Substitutions in a minibinder against an AbiEii/AbiGii family toxin

The target is an Actinomycetes nucleotidyl transferase of the AbiEii/AbiGii toxin family, possibly a single domain of it: MCWSTSRSTRRPTGHQTASVAGPTFGLEEHAGRKVIALFDRGEARDFADVYVLAQRYDKDRLLAWAAEVDAGFSLAVFADMTGAVSRFGDDELPVNAEETAALRKFFTAWAAELRTPES

The starting design is a minibinder of 69 residues: SEERRRERRKAALKRLIALLKALVARVEAKRQAAEAAGGDPEVIKMLRDAEKPIWDAIMKLHRRLVRLQ

Structure prediction before any mutation:
């Protein structure tokens, strides 16, 4: 049976219209889509991009924006995906050598937070 | 029934994901120990390369599980 027919559209706004009021058309949708890239693809650049965004936005906001962008977004799956950063050597992560350890610590800590019962 | 079959598929996916997570954790522990000991970079790379397909499998199974919900 088809399992995908009940999913809502992946593009809730459907447009990338600049200057429209409402953050979902601009920075929030961009940030949400970067989190979704990590969730779906999990490549080294996806980790670096989300790490950079997390310096500007609260983790809870990033997760909420991802959930708005993609109805299939799951916190449990995302927590597992943050562990996948371990696949990459220091030379594979597109950040400064000084930031590599911080990036790994950030995702390790985030994964632990996501696995802790939030009741 | 369809609901019972769907629930059995979901349960099987969850069990397989749990097994793969346990497997990847063992490989990660070996790699982390080698890194902490200043081990051979080629061994560390080999262990990391072994982790990649396990993570890829976990990712694919998670996508299937999400689609069943």
């Amino acid at each position: 049976m088809c399992w995908s027919t009940s999913r809502s559209t992946r593009r809730p706004t459907g447009h990338q219209t600049a200057s429209v009021a409402g953050p979902t058309f601009g920075l929030e949708e961009h940030a949400g889509r970067k989190v979704i890239a990590l969730f779906d693809r999990g490549e080294a650049r996806d980790f670096a991009d989300v790490y950079v965004l997390a310096q500007r936005y609260d983790k809870d906001r990033l997760l909420a924006w991802a959930a708005e962008v993609d109805a299939g977004f799951s916190l449990a799956v995302f927590a597992d995906m943050t562990g996948a950063v371990s696949r990459f050597g220091d030379d594979e992560l597109p950040v400064n050598a000084e930031e590599t350890a911080a990036l790994r610590k950030f995702f390790t800590a985030w994964a632990a937070e996501l696995r802790t019962p939030e009741s | 029934s369809e609901e019972r079959r769907r629930e059995r598929r979901k349960a099987a996916l969850k069990r397989l994901i749990a097994l793969l997570k346990a497997l990847v954790a063992r490989v990660e522990a070996k790699r982390q120990a080698a890194e902490a000991a200043g081990g051979d970079p080629e061994v560390i790379k080999m262990l990391r390369d072994a982790e990649k397909p396990i993570w890829d499998a976990i990712m694919k199974l998670h996508r299937r599980l999400v689609r069943l919900q």

The site is a largely helical surface of the target, formed by L38 to E43 and a stretch from D70 to E92, with R104 nearby. It mixes nonpolar residues such as F39, M81 and A84 with charged ones such as D40, D80 and R87. The binder lays its second helix across this surface, while its first helix reaches the target's D80 and S86. Structures and outcomes alike are computed, not measured, with each ranking drawn from a model's assessment of the interface.

We begin with W55Q, in the binder's second helix, which ranks lower than the starting design. The tryptophan lies against the target's D80, G83, A84 and R87, and with glutamine there is no reliable placement of the binder. Glycine and alanine leave room on a helix surface for a broad ring, and a smaller, polar side chain probably cannot cover that patch.

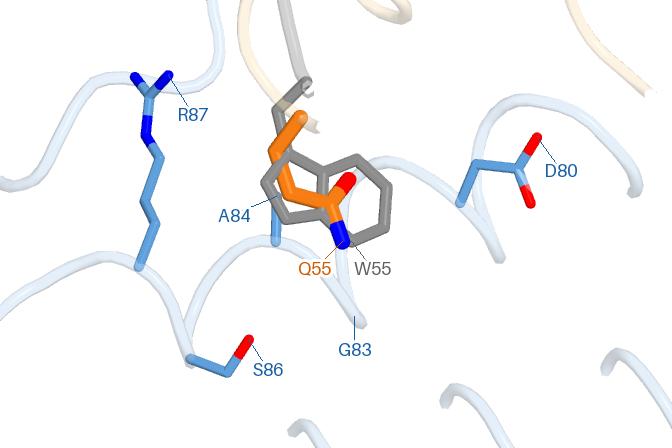
W55Q near the target's D80, G83, A84, S86 and R87, with the old side chain in gray, the new one in orange and target residues in blue. Throughout, dashed lines are the polar contacts of just the one model drawn; the discussion ignores those that don't recur across predictions.

R63L, two turns along the same helix, also ranks lower. The arginine forms a salt bridge with the target's D40, and the leucine variant does not settle into a dependable pose. Leucine offers an aspartate neither charge nor hydrogen bonds, which may account for the loss.

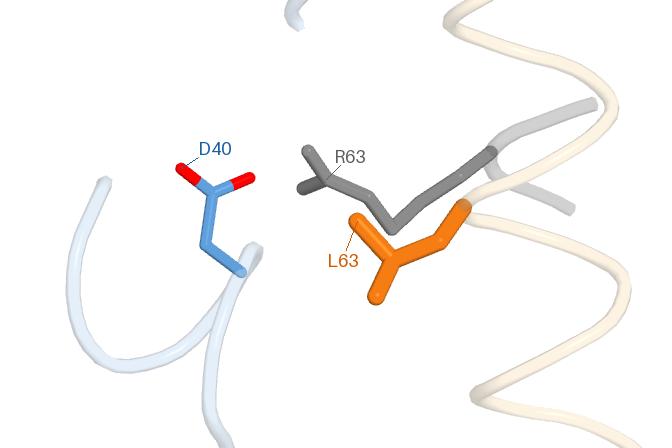
R63L beside the target's D40.

With V66K, near the end of that helix, the candidate ranks higher. Valine touches only the target's G72. Lysine keeps that contact, lies against F39 and forms salt bridges with both D40 and D70. A long, positive side chain seems well suited to this acidic corner, and K66 is carried forward.

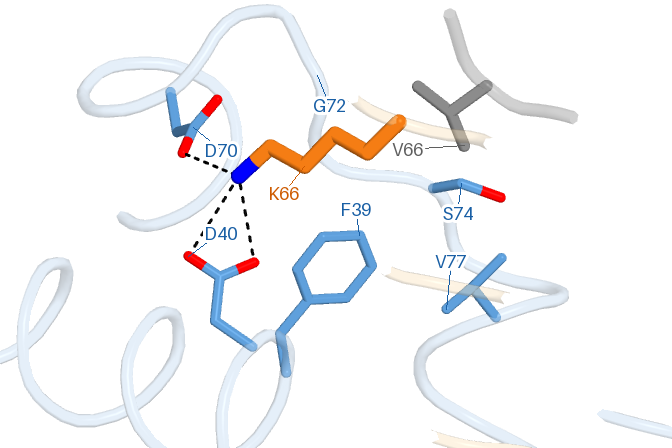
V66K among the target's F39, D40, D70, G72, S74 and V77.

R48E, toward the other end of the helix, ranks far lower than the best design so far. The arginine donates a hydrogen bond to the backbone of the target's S86, though it also sits near the like charge of R104. Glutamate might seem a better neighbour for R104, but it cannot donate that bond, and the model no longer places the binder with confidence. The backbone contact may matter more than the repulsion.

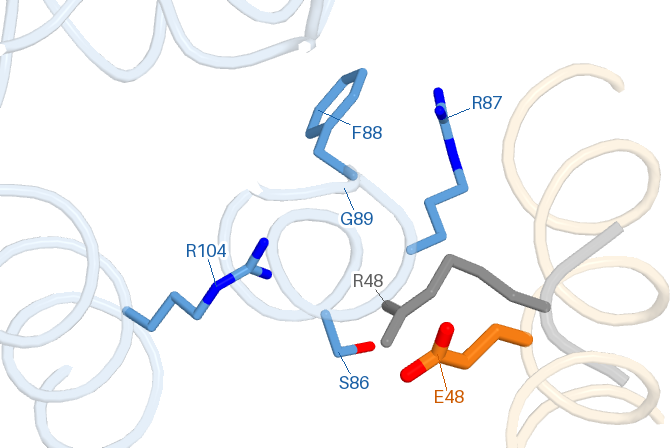
R48E with the target's S86 to G89 and R104.

A candidate combining R48W, E51S, R63D and K66A ranks far lower too. It gives up the arginine that bonds to the target's S86, a glutamate that only grazes S86, the arginine now bonded to the backbone of D40, and the lysine bridging D40 and D70. No convincing complex emerges. An aspartate facing D40 is plausibly unfavourable, but the loss cannot be assigned to any one substitution.

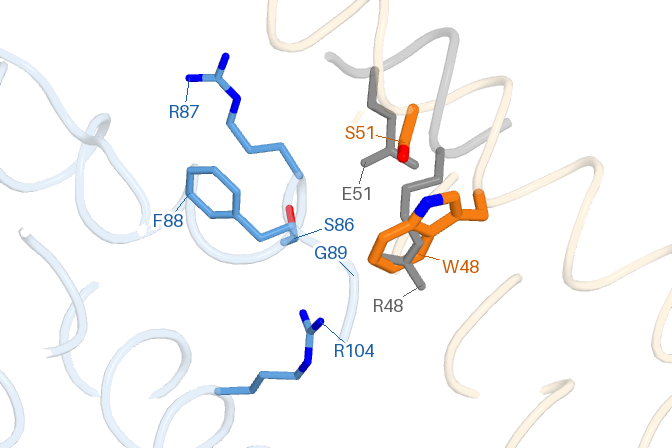
R48W and E51S near the target's S86 to G89 and R104.

For K52W, the result is a much lower rank. The binder's lysine runs alongside the target's R87 and pairs with E92, whereas the tryptophan variant has no well-defined pose. Losing the charge pair is a likely cause, and the bulky ring may add to the problem.

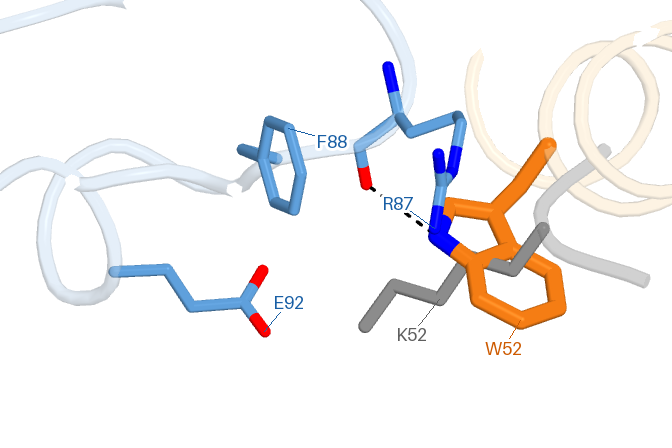
K52W by the target's R87, F88 and E92.

M59F, in the middle of the second helix, ranks far higher. Methionine touches the target's G42, M81 and R87. Phenylalanine leaves R87 and nestles among F39, D40, R41, G42, M81 and A84, so its rigid ring appears to fill the space between these two target segments better.

Its neighbours adjust as well. The binder's W55 gains contact with the target's M81, E51 with R87, and R48 with G89. R48 also moves away from R104 and loses its bond to S86, while H62 loses its hydrogen bond to D80. F59 joins K66 in the best design so far.

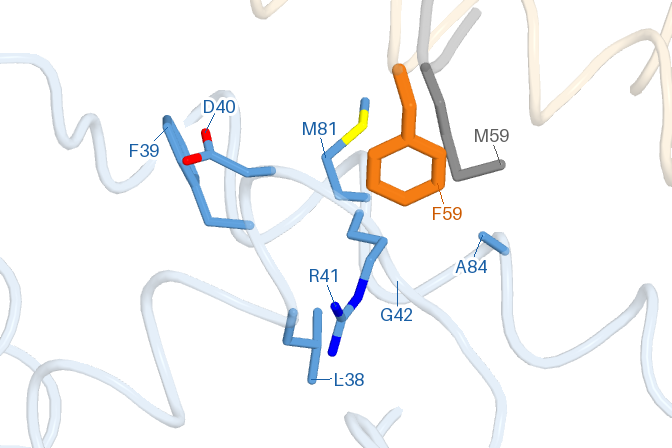
M59F amid the target's L38 to G42, M81 and A84.

Together, R48L, E51T, W55N and F59T rank far lower. The original side chains form a continuous strip, with R48 on the target's R87 to G89, E51 at S86 and R87, and the two aromatic rings around M81 and A84. All the replacements are smaller, and the binder's position becomes uncertain. Lost surface coverage is a reasonable explanation, though the individual effects cannot be separated.

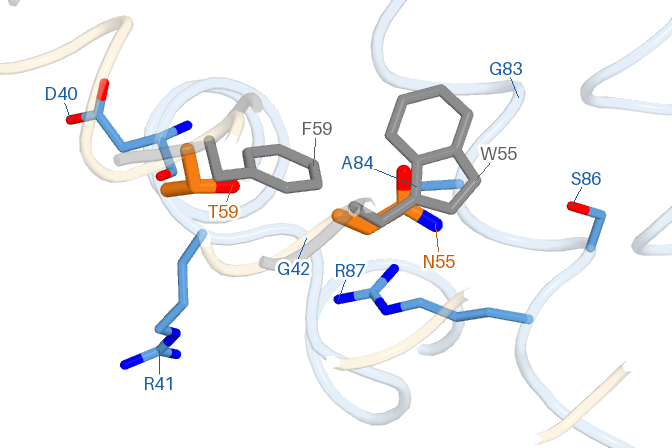
F59T and W55N, overlaid on the earlier design's pose, with the target's D40 to G42, G83, A84, S86 and R87.

K52Y ranks lower. The tyrosine makes contacts that look respectable, packing against the target's R87 and F88, with a hydrogen bond to E43 and a backbone hydrogen bond with R87. However, the salt bridge to E92 is gone, and the binder's K66 no longer packs against D70. The new contacts apparently do not make up for what the lysine provides.

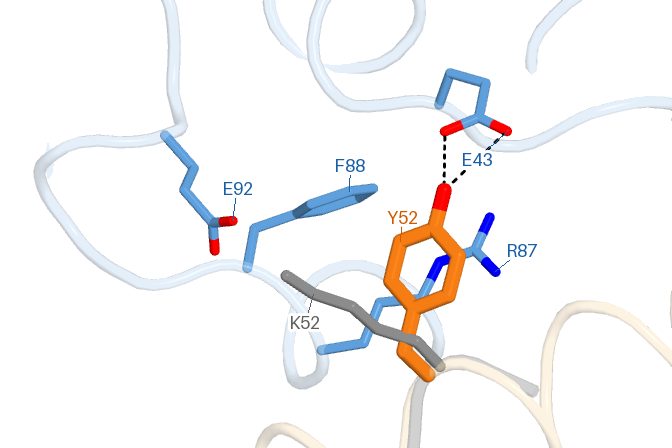
K52Y alongside the target's E43, R87, F88 and E92.

Reversing the charge with K52E likewise gives a lower rank. Glutamate trades the salt bridge with the target's E92 for one with R87. Elsewhere, the binder's H62 shifts from the target's V77 to F39, R48 loses contact with F88, and K66 loses its packing on D70. Tryptophan, tyrosine and glutamate all forfeit the pairing with E92, which suggests that positive charge is what counts at position 52.

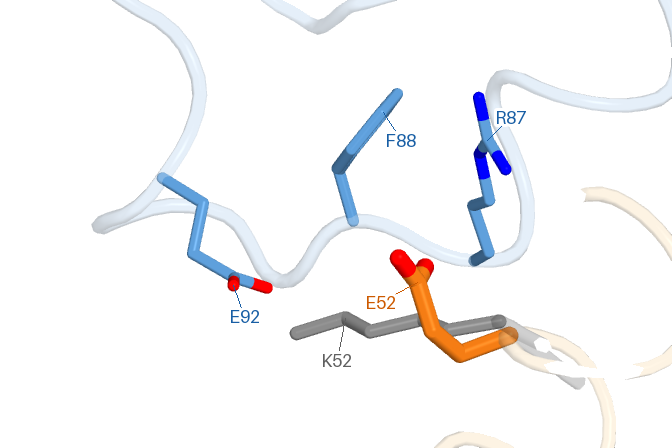
K52E with the target's R87, F88 and E92.

R26E, in the binder's first helix, leaves the rank about where it is. Neither side chain has a consistent contact with the target, which probably explains why this charge reversal is tolerated. R26 stays.

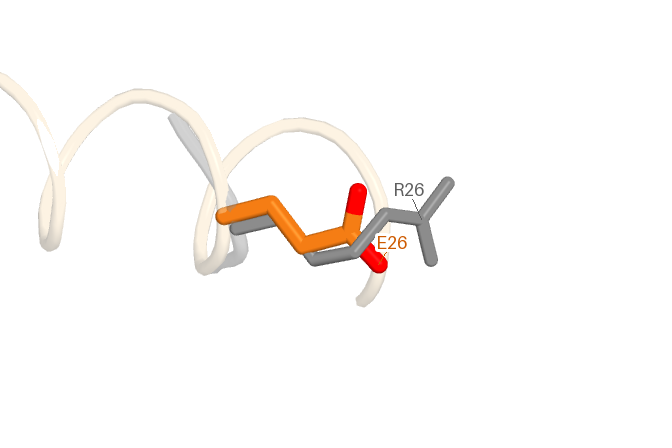
R26E, with no target residue near enough to draw.

The candidate with W55D ranks far lower. In the best design so far, the tryptophan covers the target's M81, G83, A84 and R87, and with aspartate the model finds no trustworthy arrangement. The chance of pairing with R87 does not rescue it. As with glutamine, the likely trouble is a small polar group on a patch that suits a large ring.

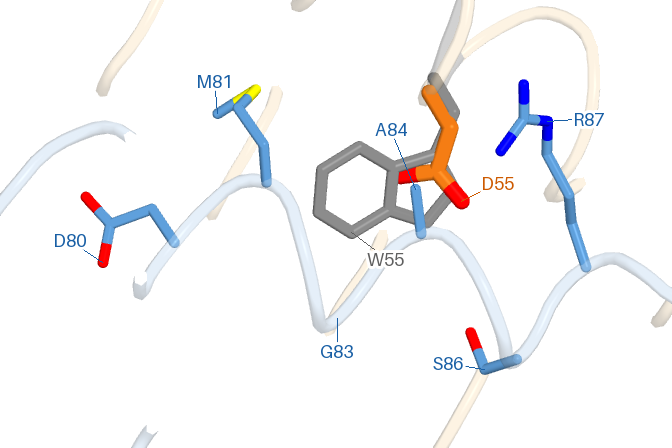
W55D, overlaid on the earlier design's pose, near the target's D80, M81, G83, A84, S86 and R87.

A37S, in the first helix, ranks about level with the best design so far. Alanine makes no lasting contact with the target, and the added hydroxyl finds no partner there either. The alanine is retained.

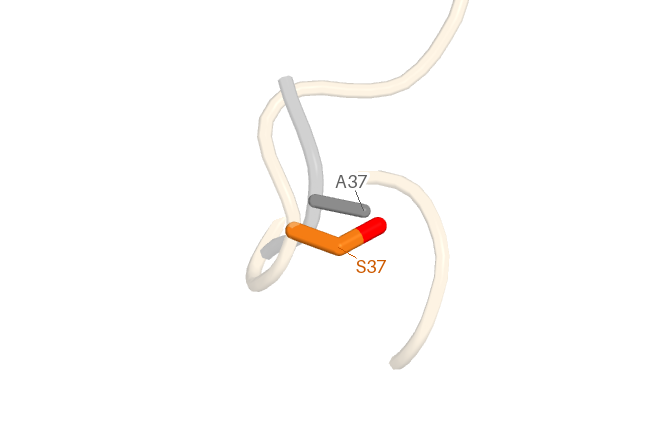
A37S, with no target residue within drawing range.

The combination of E28N, A34V, E51M and R67A ranks higher, and all four are carried forward. At position 51, glutamate's hydrogen bond to the target's S86 gives way to methionine packing against S86 and R87. Position 28 only brushes S86 before and after, while 34 and 67 have no regular target contact. The binder's R48 gains hydrogen bonds to the backbone of S86 and F88, though it again approaches R104, and H62 and K66 lose their packing on V77 and D70, respectively. E51M is the most visible change at the interface, but no candidate tests it alone, so the gain belongs to the group.

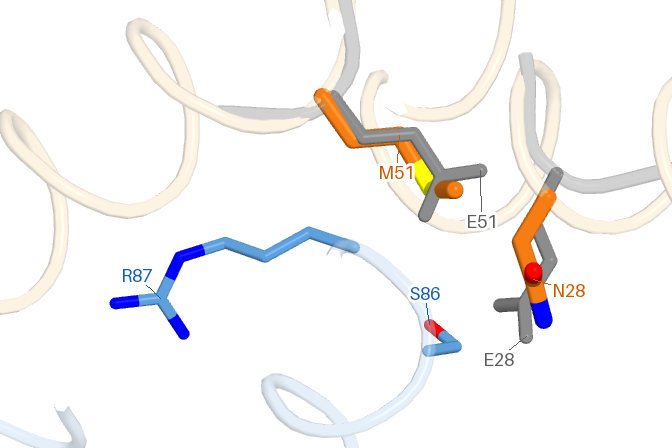
E51M and E28N next to the target's S86 and R87.

Making M51N, K52T, W55D and F59E at once sends the rank far lower. This removes the methionine lying on the target's S86 and R87, the lysine paired with E92 and both central rings, and no credible pose remains. W55D is very costly even alone, so the result says little about the other substitutions.

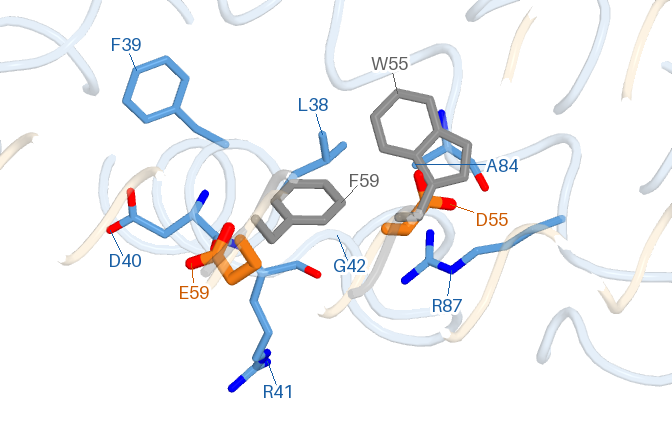
F59E and W55D, overlaid on the earlier design's pose, with the target's L38 to G42, A84 and R87.

With K21R, in the first helix, the rank hardly moves. Arginine lies against the target's D80 and forms a salt bridge with it, just as lysine does, while also coming near the like charge of R115. Either basic residue seems to serve, and K21 remains.

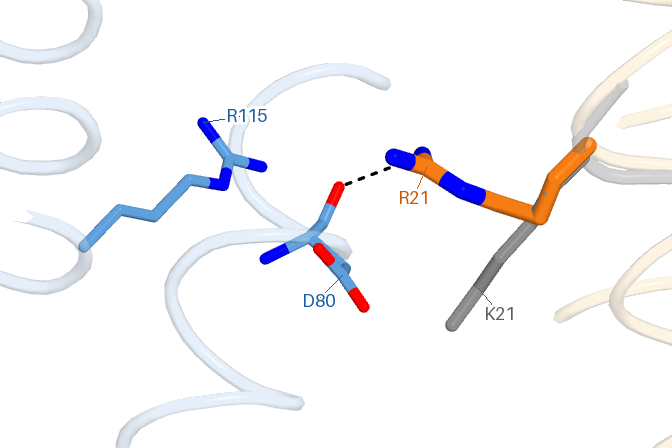
K21R with the target's D80 and R115.

M46A, in the second helix, also ranks about the same. Neither methionine nor alanine is steadily engaged with the target, so shortening the side chain presumably takes little from the interface. M46 is kept.

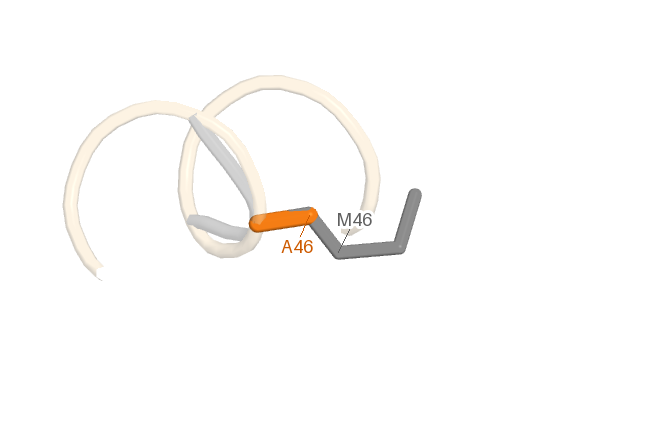
M46A, with no target residue close enough to show.

The best design overall carries E28N, A34V, E51M, M59F, V66K and R67A. It ranks far higher than the start, and its interface is predicted with confidence: SEERRRERRKAALKRLIALLKALVARVNAKRQAVEAAGGDPEVIKMLRDAMKPIWDAIFKLHRRLKALQ

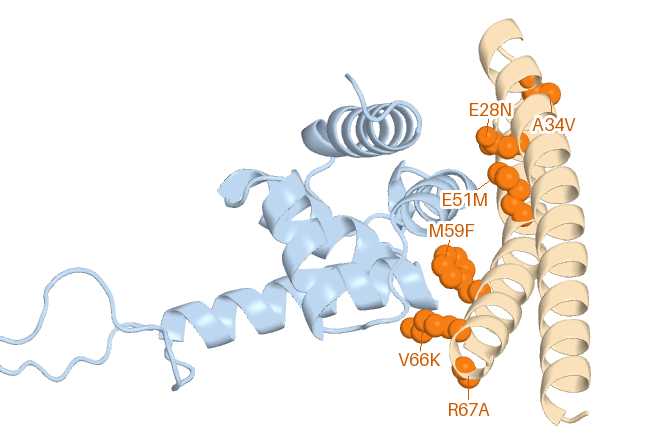
The whole final complex, with the target in pale blue, the binder in pale orange and side chains that differ from the start as orange spheres.

The predictions favour a binder that presents one helix with an aromatic centre and basic residues on either side. At the centre, binder position 55 wants a broad ring such as tryptophan over the target's M81, G83, A84 and R87. Position 59 does much better with phenylalanine than methionine, set between the target's F39 to G42 segment and M81 and A84. In the final model, the binder's I58 and H62 extend the packing on M81.

On one side, the predictions favour arginine at 63 and lysine at 66, facing the target's acidic D40 and D70. On the other, they favour lysine at 52 to pair with E92 and arginine at 48 to meet the backbone around S86 to F88, despite the nearby R104. Methionine at 51 is compatible with S86 and R87, though its own contribution is untested, and either lysine or arginine at 21 pairs with D80.

The changes to avoid, by these predictions, are small polar residues in place of the central tryptophan and the removal or reversal of positive charge at 48, 52 or 63, even where a replacement offers new contacts. Single substitutions away from the interface, at 26, 37 and 46, make little predicted difference.